Q: The target is acylphosphatase from Bifidobacterium.

Target sequence: MTTTCTRTATDRSRRTPLSETGDRQAYVTETQQIRVRASISGTVQGVGFRYFTVTEAKRLGMTGWVRNRMDGTVETEAQGTGPDVGRFVARLHVGPRWSMVEHVAVDHIPVVSGERSFTVRRDRE

Starting nanobody, numbered sequentially along the chain: EVQLLESGGGEVQPGGSLRLSCAASGFTVSSYVMHWYRQAPGKQREWVSTILPTGIIFYAESVKGRFTISRDNAKNTLYLQMSSLRAEDTAVYYCARFNQALELIDVWGQGTLVTVKP

The predicted pose of the binder on its target:
Amino acid sequence: MTTTCTRTATDRSRRTPLSETGDRQAYVTETQQIRVRASISGTVQGVGFRYFTVTEAKRLGMTGWVRNRMDGTVETEAQGTGPDVGRFVARLHVGPRWSMVEHVAVDHIPVVSGERSFTVRRDRE
Amino acid sequence: EVQLLESGGGEVQPGGSLRLSCAASGFTVSSYVMHWYRQAPGKQREWVSTILPTGIIFYAESVKGRFTISRDNAKNTLYLQMSSLRAEDTAVYYCARFNQALELIDVWGQGTLVTVKP
């Protein structure tokens, strides 16, 4: 806890970084949000991927949706702050316990105004 | 002894370019989510760009099209190529490592100053 070692440590939960006291939310405005579409391929359907995705999205404050595709992929759109979108996409590479994620393709897409939730969407015909 | 050391800051004219470097030691850059942030005088630290281990990249809207994040894994170094610089880009620029296991940024660099002359 000297001037150099605040809660740098790791074990002190999810505080702001060590020598950093900034609030990450304080850096984000409506114009600072980003939105992505991701397509996840591999052994990703029938393994709880959509529930995993909703859980991670809610934890990270994402809005958007997730669905299965007829081609066996999982597709999601997610919107939030840049760092949180990055964290969310990183979690998609892991997936739930019984998944095997082979590839995650990501596109940057325009933000959507007024979106308030993250939902499971039915696969589209 | 995990460390990040930024360099490449300096003074430039509006419309100019700079490349910032972030040399990492004690860990492999390509194994972590890495960020660039910046902090202008009197303002809070602001996210600029992110690169994932897989190479997927995100940018703040204010810098998209003008800044490019990259890394050189052989040199264990993260870069930020900045072009079309504007006065509002004047800030101290920091690189940061996100620790996925701890779910927080656990290492910051000391920062490098970029000044865009009016």

A: Every structure and binding outcome discussed here is a computational prediction, not a measurement.

Q: The first trial is D106→W, in the binder's CDR3 loop. How does it fare?

A: Predicted binding is much weaker, so the starting design remains the running best. The aspartate has no steady contact with the target, yet with tryptophan the binder cannot be placed reliably. No lost contact explains this, though trading a small charged group for a bulky ring may disturb the loop.

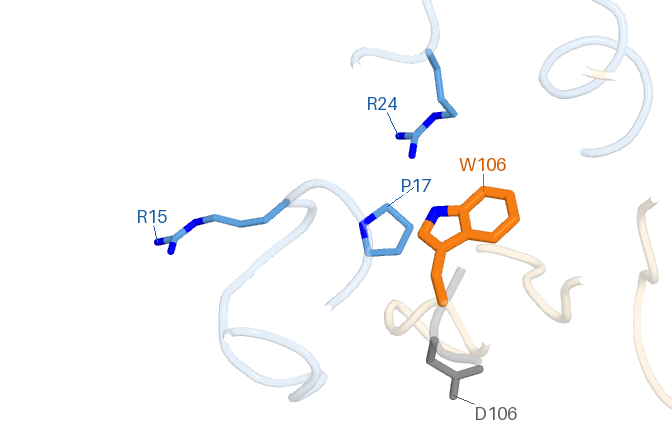
D106→W laid onto the earlier design's pose, with the old side chain gray, the new one orange and target R15, P17 and R24 blue. Each close-up shows one of several predicted models, with close polar atoms joined by dashes; the discussion ignores those that don't recur across predictions.

Q: What about L52→T + E103→Y, in CDR2 and CDR3?

A: The pair underperforms by a wide margin in silico and is dropped. Binder L52 rests against G86 and V89 on a target helix, while the smaller threonine meets G86 and A90. Binder E103 forms a salt bridge with target R59, whereas tyrosine hydrogen-bonds to target E56 and R59 and lies against R59 and L60.

The binder also shifts, bringing its V33 and H35 to target R87 and taking its F58 off target V36. The new contacts may be poor compensation for a lost charge pair, but neither substitution can be blamed alone.

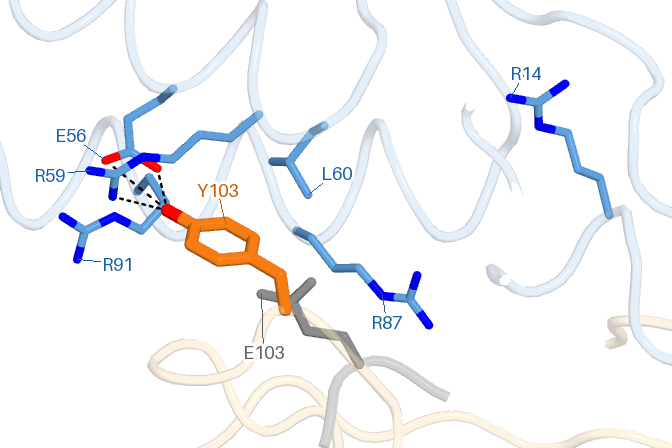
E103→Y with target E56, R59, L60 and R87.

Q: What does I56→T do in CDR2?

A: It is predicted to be helpful, and this variant becomes the running best. Both side chains contact V106 on a target strand, and the pose adjusts so that binder Y37 meets target V28. Threonine keeps isoleucine's branched shape while being smaller and more polar, which may let the binder settle differently without giving up the strand contact.

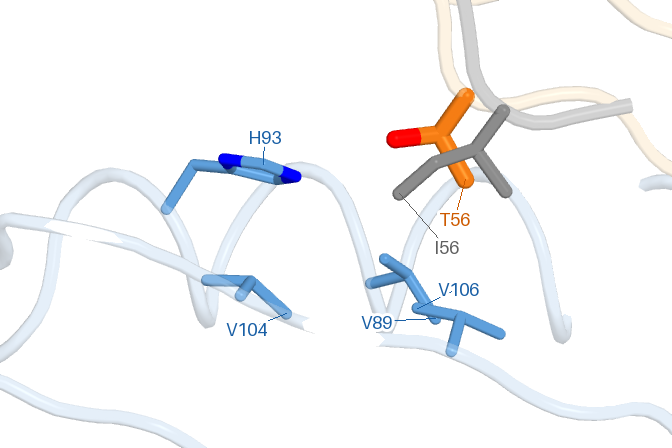
I56→T with target V89, H93, V104 and V106.

Q: And F58→Y, further along CDR2?

A: This variant is expected to be a far weaker binder and is set aside. Binder F58 sits in a largely hydrophobic patch, between target strand residues I34, V36 and H108 and helix residues V85, G86 and V89. With tyrosine, no dependable binding arrangement emerges. Its only addition is a hydroxyl, so the patch probably lacks either the room or a hydrogen-bonding partner for that group.

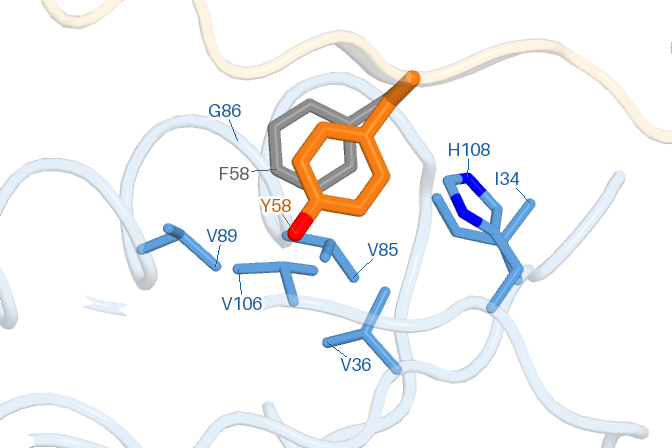
F58→Y laid onto the earlier design's pose, with target I34, V36, V85, G86, V89 and H108.

Q: How does E103→Q in CDR3 compare with the running best?

A: It is predicted to diminish binding sharply and is not kept. The binder's glutamate pairs with R59 on a target helix, and with glutamine the placement of the whole binder becomes uncertain. Glutamine is nearly the same size and can still hydrogen-bond, which points to the negative charge as the feature that matters.

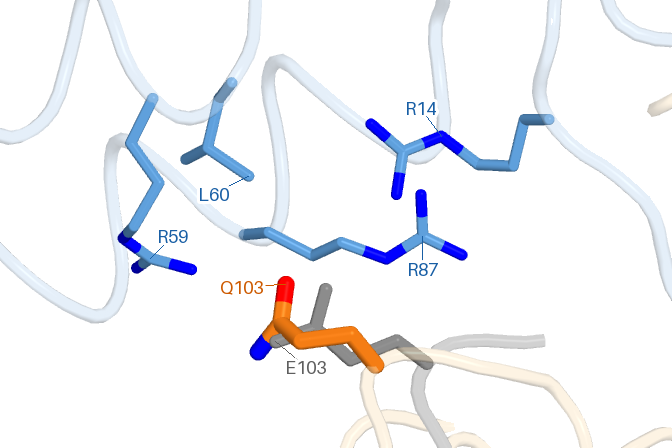
E103→Q with target R14, R59, L60 and R87.

Q: What happens with L52→Q + T56→M, both in CDR2?

A: Predicted binding is far weaker, and the running best stands. Binder L52 had covered target G86, V89 and A90, and binder T56 had met target V106, but the variant has no trustworthy pose. A polar amide may suit that nonpolar helix face poorly, or methionine may be too long beside the strand. This trial cannot separate the two.

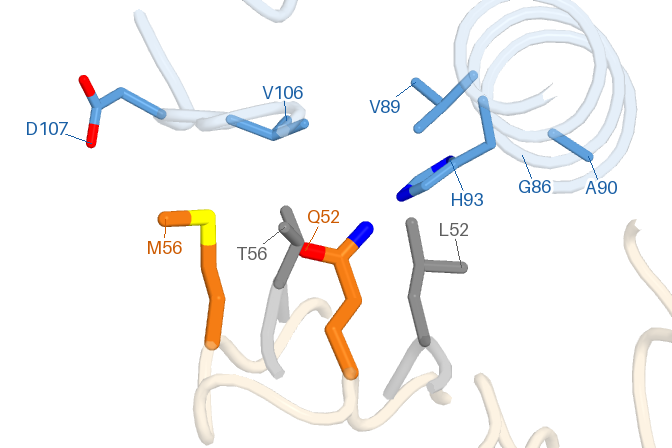
L52→Q + T56→M with target G86, V89, A90, H93 and V106.

Q: What about E103→S in CDR3?

A: Serine is predicted to be very harmful, so glutamate stays. The modelled complex, which had included the salt bridge to target R59, is no longer well defined. Serine has neither the charge nor the reach of glutamate, and together with glutamine it suggests that polarity alone is not enough here.

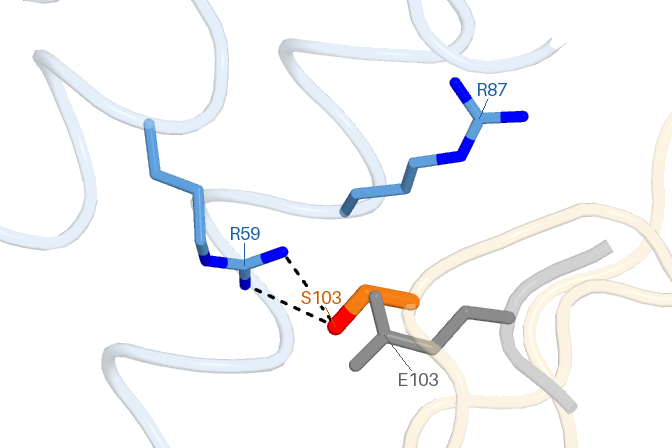
E103→S with target R59 and R87.

Q: How does Y59→H in the binder's CDR2 turn out?

A: It underperforms in silico and is not carried forward. Tyrosine and histidine both only graze target I34 and H108, so the local contacts offer little explanation. The pose does move, separating binder Y37 from target V28, which suggests that the smaller, more polar ring acts indirectly.

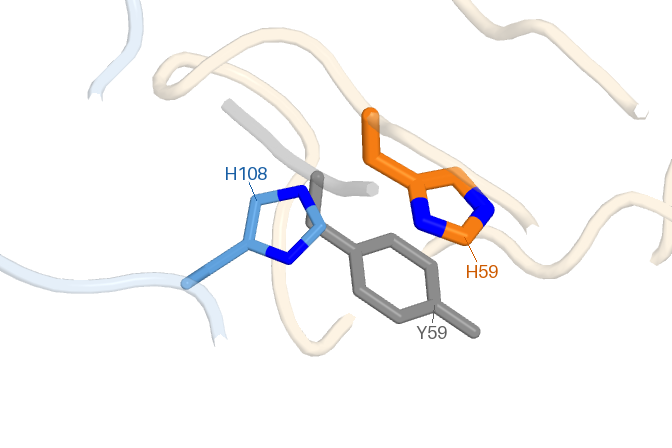
Y59→H with target H108.

Q: What comes of F58→L in CDR2?

A: Predicted binding is stronger, and L58 joins T56 in the running best. Leucine retains the contacts with target I34, V85 and H108 but gives up those with V36, G86 and V89. As the binder repositions, its T56 gains a hydrogen bond to target H93, its Y59 gains a backbone hydrogen bond to target H108, and its L52 leaves target G86.

A smaller hydrophobic side chain plausibly satisfies the patch while letting its neighbors reach their partners. Touching more of the target is not necessarily an advantage.

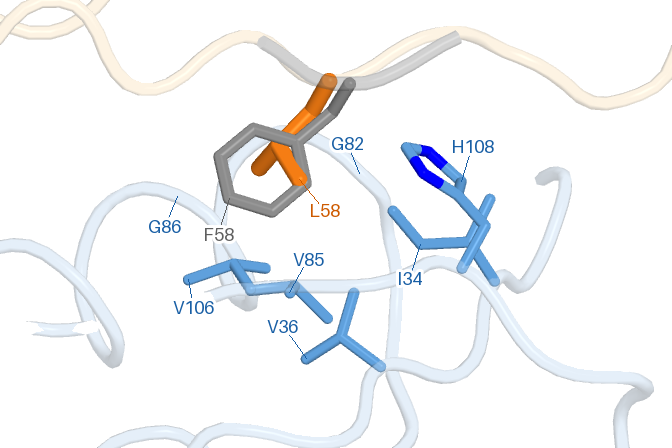
F58→L with target I34, V36, V85, G86 and H108.

Q: What is the effect of L104→D in CDR3?

A: Predicted binding is essentially unchanged, and the running best keeps leucine. The pose shifts, but neither side chain holds a steady contact with the target. An extra negative charge beside binder E103 seems to add nothing without a partner of its own.

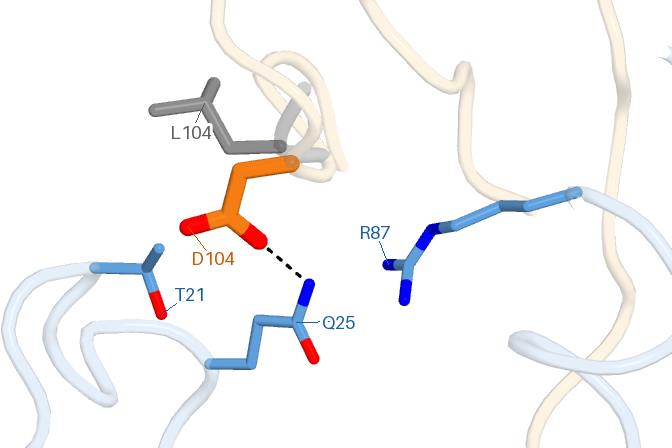
L104→D, with the old binder laid onto the new pose, and target T21, Q25 and R87.

Q: And L104→I at the same position?

A: It is predicted to be harmless but brings no gain, so it is not adopted. Isoleucine, like leucine, makes no lasting contact with the target, although the binder moves again. Tolerance of both an acid and a differently branched hydrophobic residue suggests that this side chain contributes little to the interface.

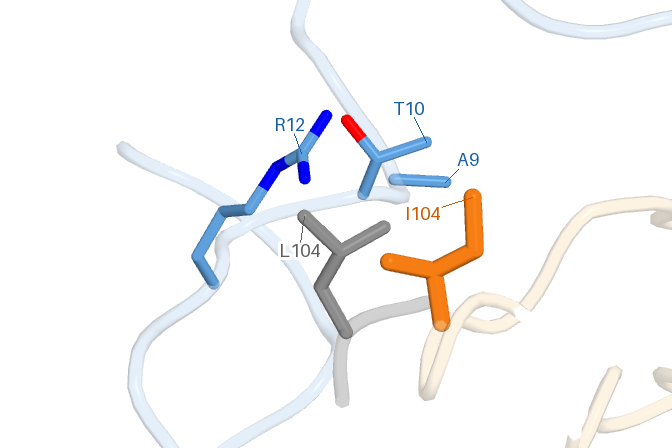
L104→I with target A9, T10 and R12.

Q: How about V33→I + I57→L, in CDR1 and CDR2?

A: The pair outperforms the running best in silico, and both substitutions are carried forward. Binder V33 has no steady target contact, while the longer isoleucine brushes G86, R87 and A90 on the target helix. At binder position 57, both residues only skim target H108.

In the adjusted pose, binder L52 regains target G86 and binder T56 loses its hydrogen bond to target H93. Fuller nonpolar coverage of the helix could explain the gain, but neither substitution is tested alone.

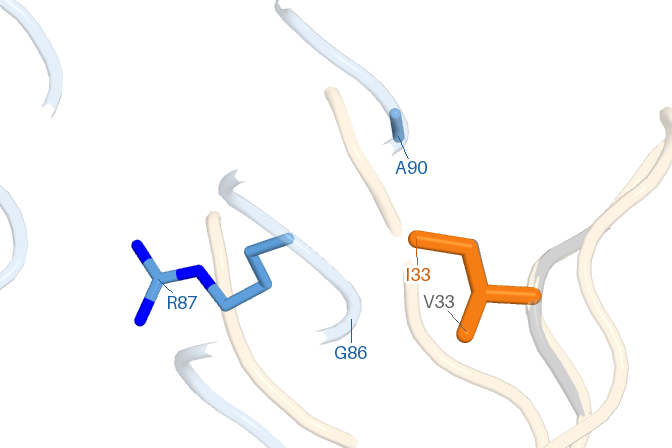
V33→I, with the old binder laid onto the new pose, and target G86, R87 and A90.

Q: What does T56→I + L104→R do, across CDR2 and CDR3?

A: It performs about the same in silico, leaving the running best in place. Binder T56 contacts target V106, and isoleucine extends this to V89, H93 and V104 in a shifted pose. Arginine at binder position 104 finds no steady partner, just as leucine finds none. Threonine's earlier advantage is not apparent here, so it may depend on the surrounding residues or be masked by the arginine.

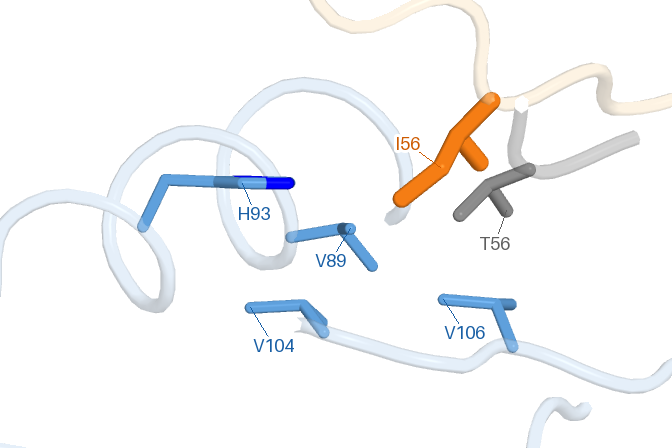
T56→I with target V89, H93, V104 and V106.

Q: And T54→E + L104→A, in the same two loops?

A: The combination is predicted to be neutral and is not retained. Binder T54 both rests against and hydrogen-bonds to H93 on the target helix, while glutamate keeps the contact without the bond. Binder position 104 stays disengaged as alanine, and a shift takes binder L58 off target H108. The hydrogen bond from position 54 appears dispensable, at least in this pairing.

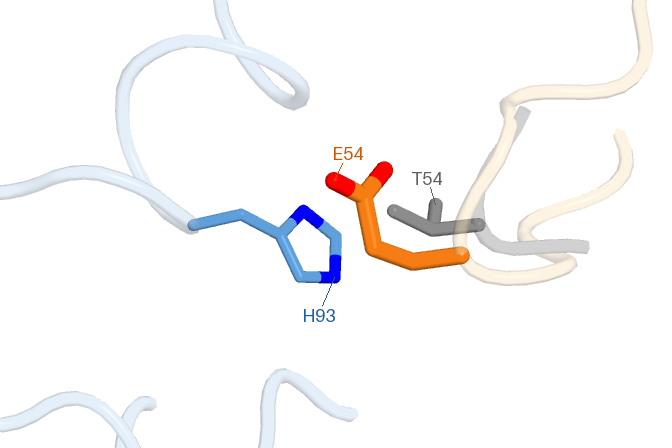
T54→E with target H93.

Q: How does T56→R in CDR2 fare?

A: The variant is expected to be a much weaker binder, so threonine stays. Threonine sits against target V106, whereas arginine leaves the binder without a credible placement. Since threonine and isoleucine are both accommodated, a long, positively charged side chain probably fits poorly between the target's strand and helix.

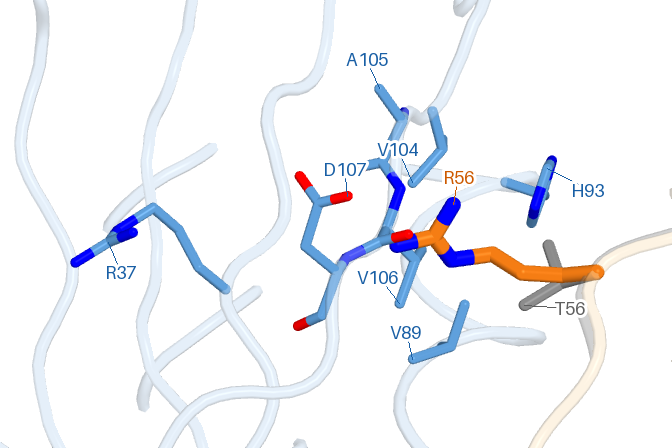
T56→R laid onto the earlier design's pose, with target R37, V89, H93, V104 and V106.

Q: What about Q100→L in CDR3?

A: Predicted binding stays about level, and the running best is unchanged. The pose shifts, but neither glutamine nor leucine engages the target consistently. Added hydrophobicity presumably offers little when there is no surface to bury it against.

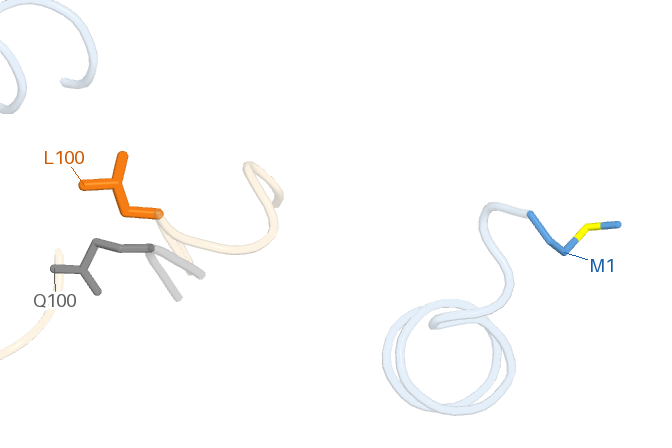
Q100→L with target M1.

Q: What happens with T54→V + Y59→F, both in CDR2?

A: Together they are predicted to be harmless, with no advantage that would displace the running best. Valine replaces threonine's hydroxyl with a methyl group, losing the hydrogen bond to target H93 while staying in contact with it. Phenylalanine preserves the hydrogen bond to target H108, which involves the backbone and so should not need tyrosine's hydroxyl. Binder Y37 and W108 also move against target V28, without evident net benefit.

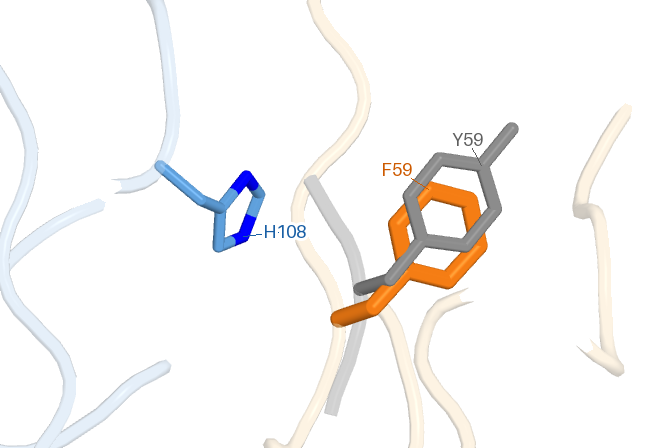
Y59→F with target H108.

Q: Which design is the best overall?

A: It is the one carrying V33→I + I56→T + I57→L + F58→L. It is expected to be a much stronger binder than the starting design, and its interface is modelled with confidence.

Its sequence: EVQLLESGGGEVQPGGSLRLSCAASGFTVSSYIMHWYRQAPGKQREWVSTILPTGTLLYAESVKGRFTISRDNAKNTLYLQMSSLRAEDTAVYYCARFNQALELIDVWGQGTLVTVKP

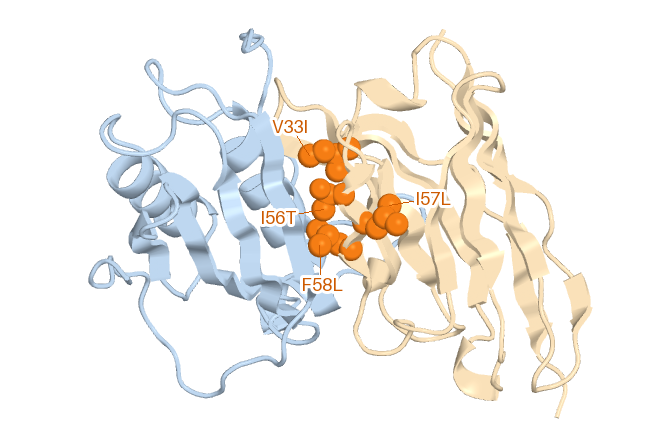
The whole final complex, with the target pale blue, the binder pale orange and the side chains that differ from the start as orange spheres.

Q: What does this target want from a binder?

A: The predictions favor a closely fitted nonpolar surface with a well-placed negative charge. Binder W47 covers target I34, G82 and P83, binder L58 meets target I34, V85 and H108, and binder L52 lies along target G86, V89 and A90. At position 58, leucine is preferred to phenylalanine. The charge comes from binder E103, which forms salt bridges with target R59 and R87 in the final model.

Around these, the predictions favor a compact branched residue at binder position 56 against target V106, tyrosine or perhaps phenylalanine at 59 beside target H108, and I33 with L57 as a pair. Binder H35, R45, K64 and F98 contact target P83, R15, H108 and R87 respectively, but like W47 they are never varied, so their preferences are unknown. Binder positions 54, 100 and 104 tolerate the substitutions tried.

The predictions argue against removing the binder's charge at 103, and against tyrosine at 58, arginine at 56, histidine at 59 and tryptophan at 106. Polar replacements for L52 also look risky, although they appear only alongside other substitutions.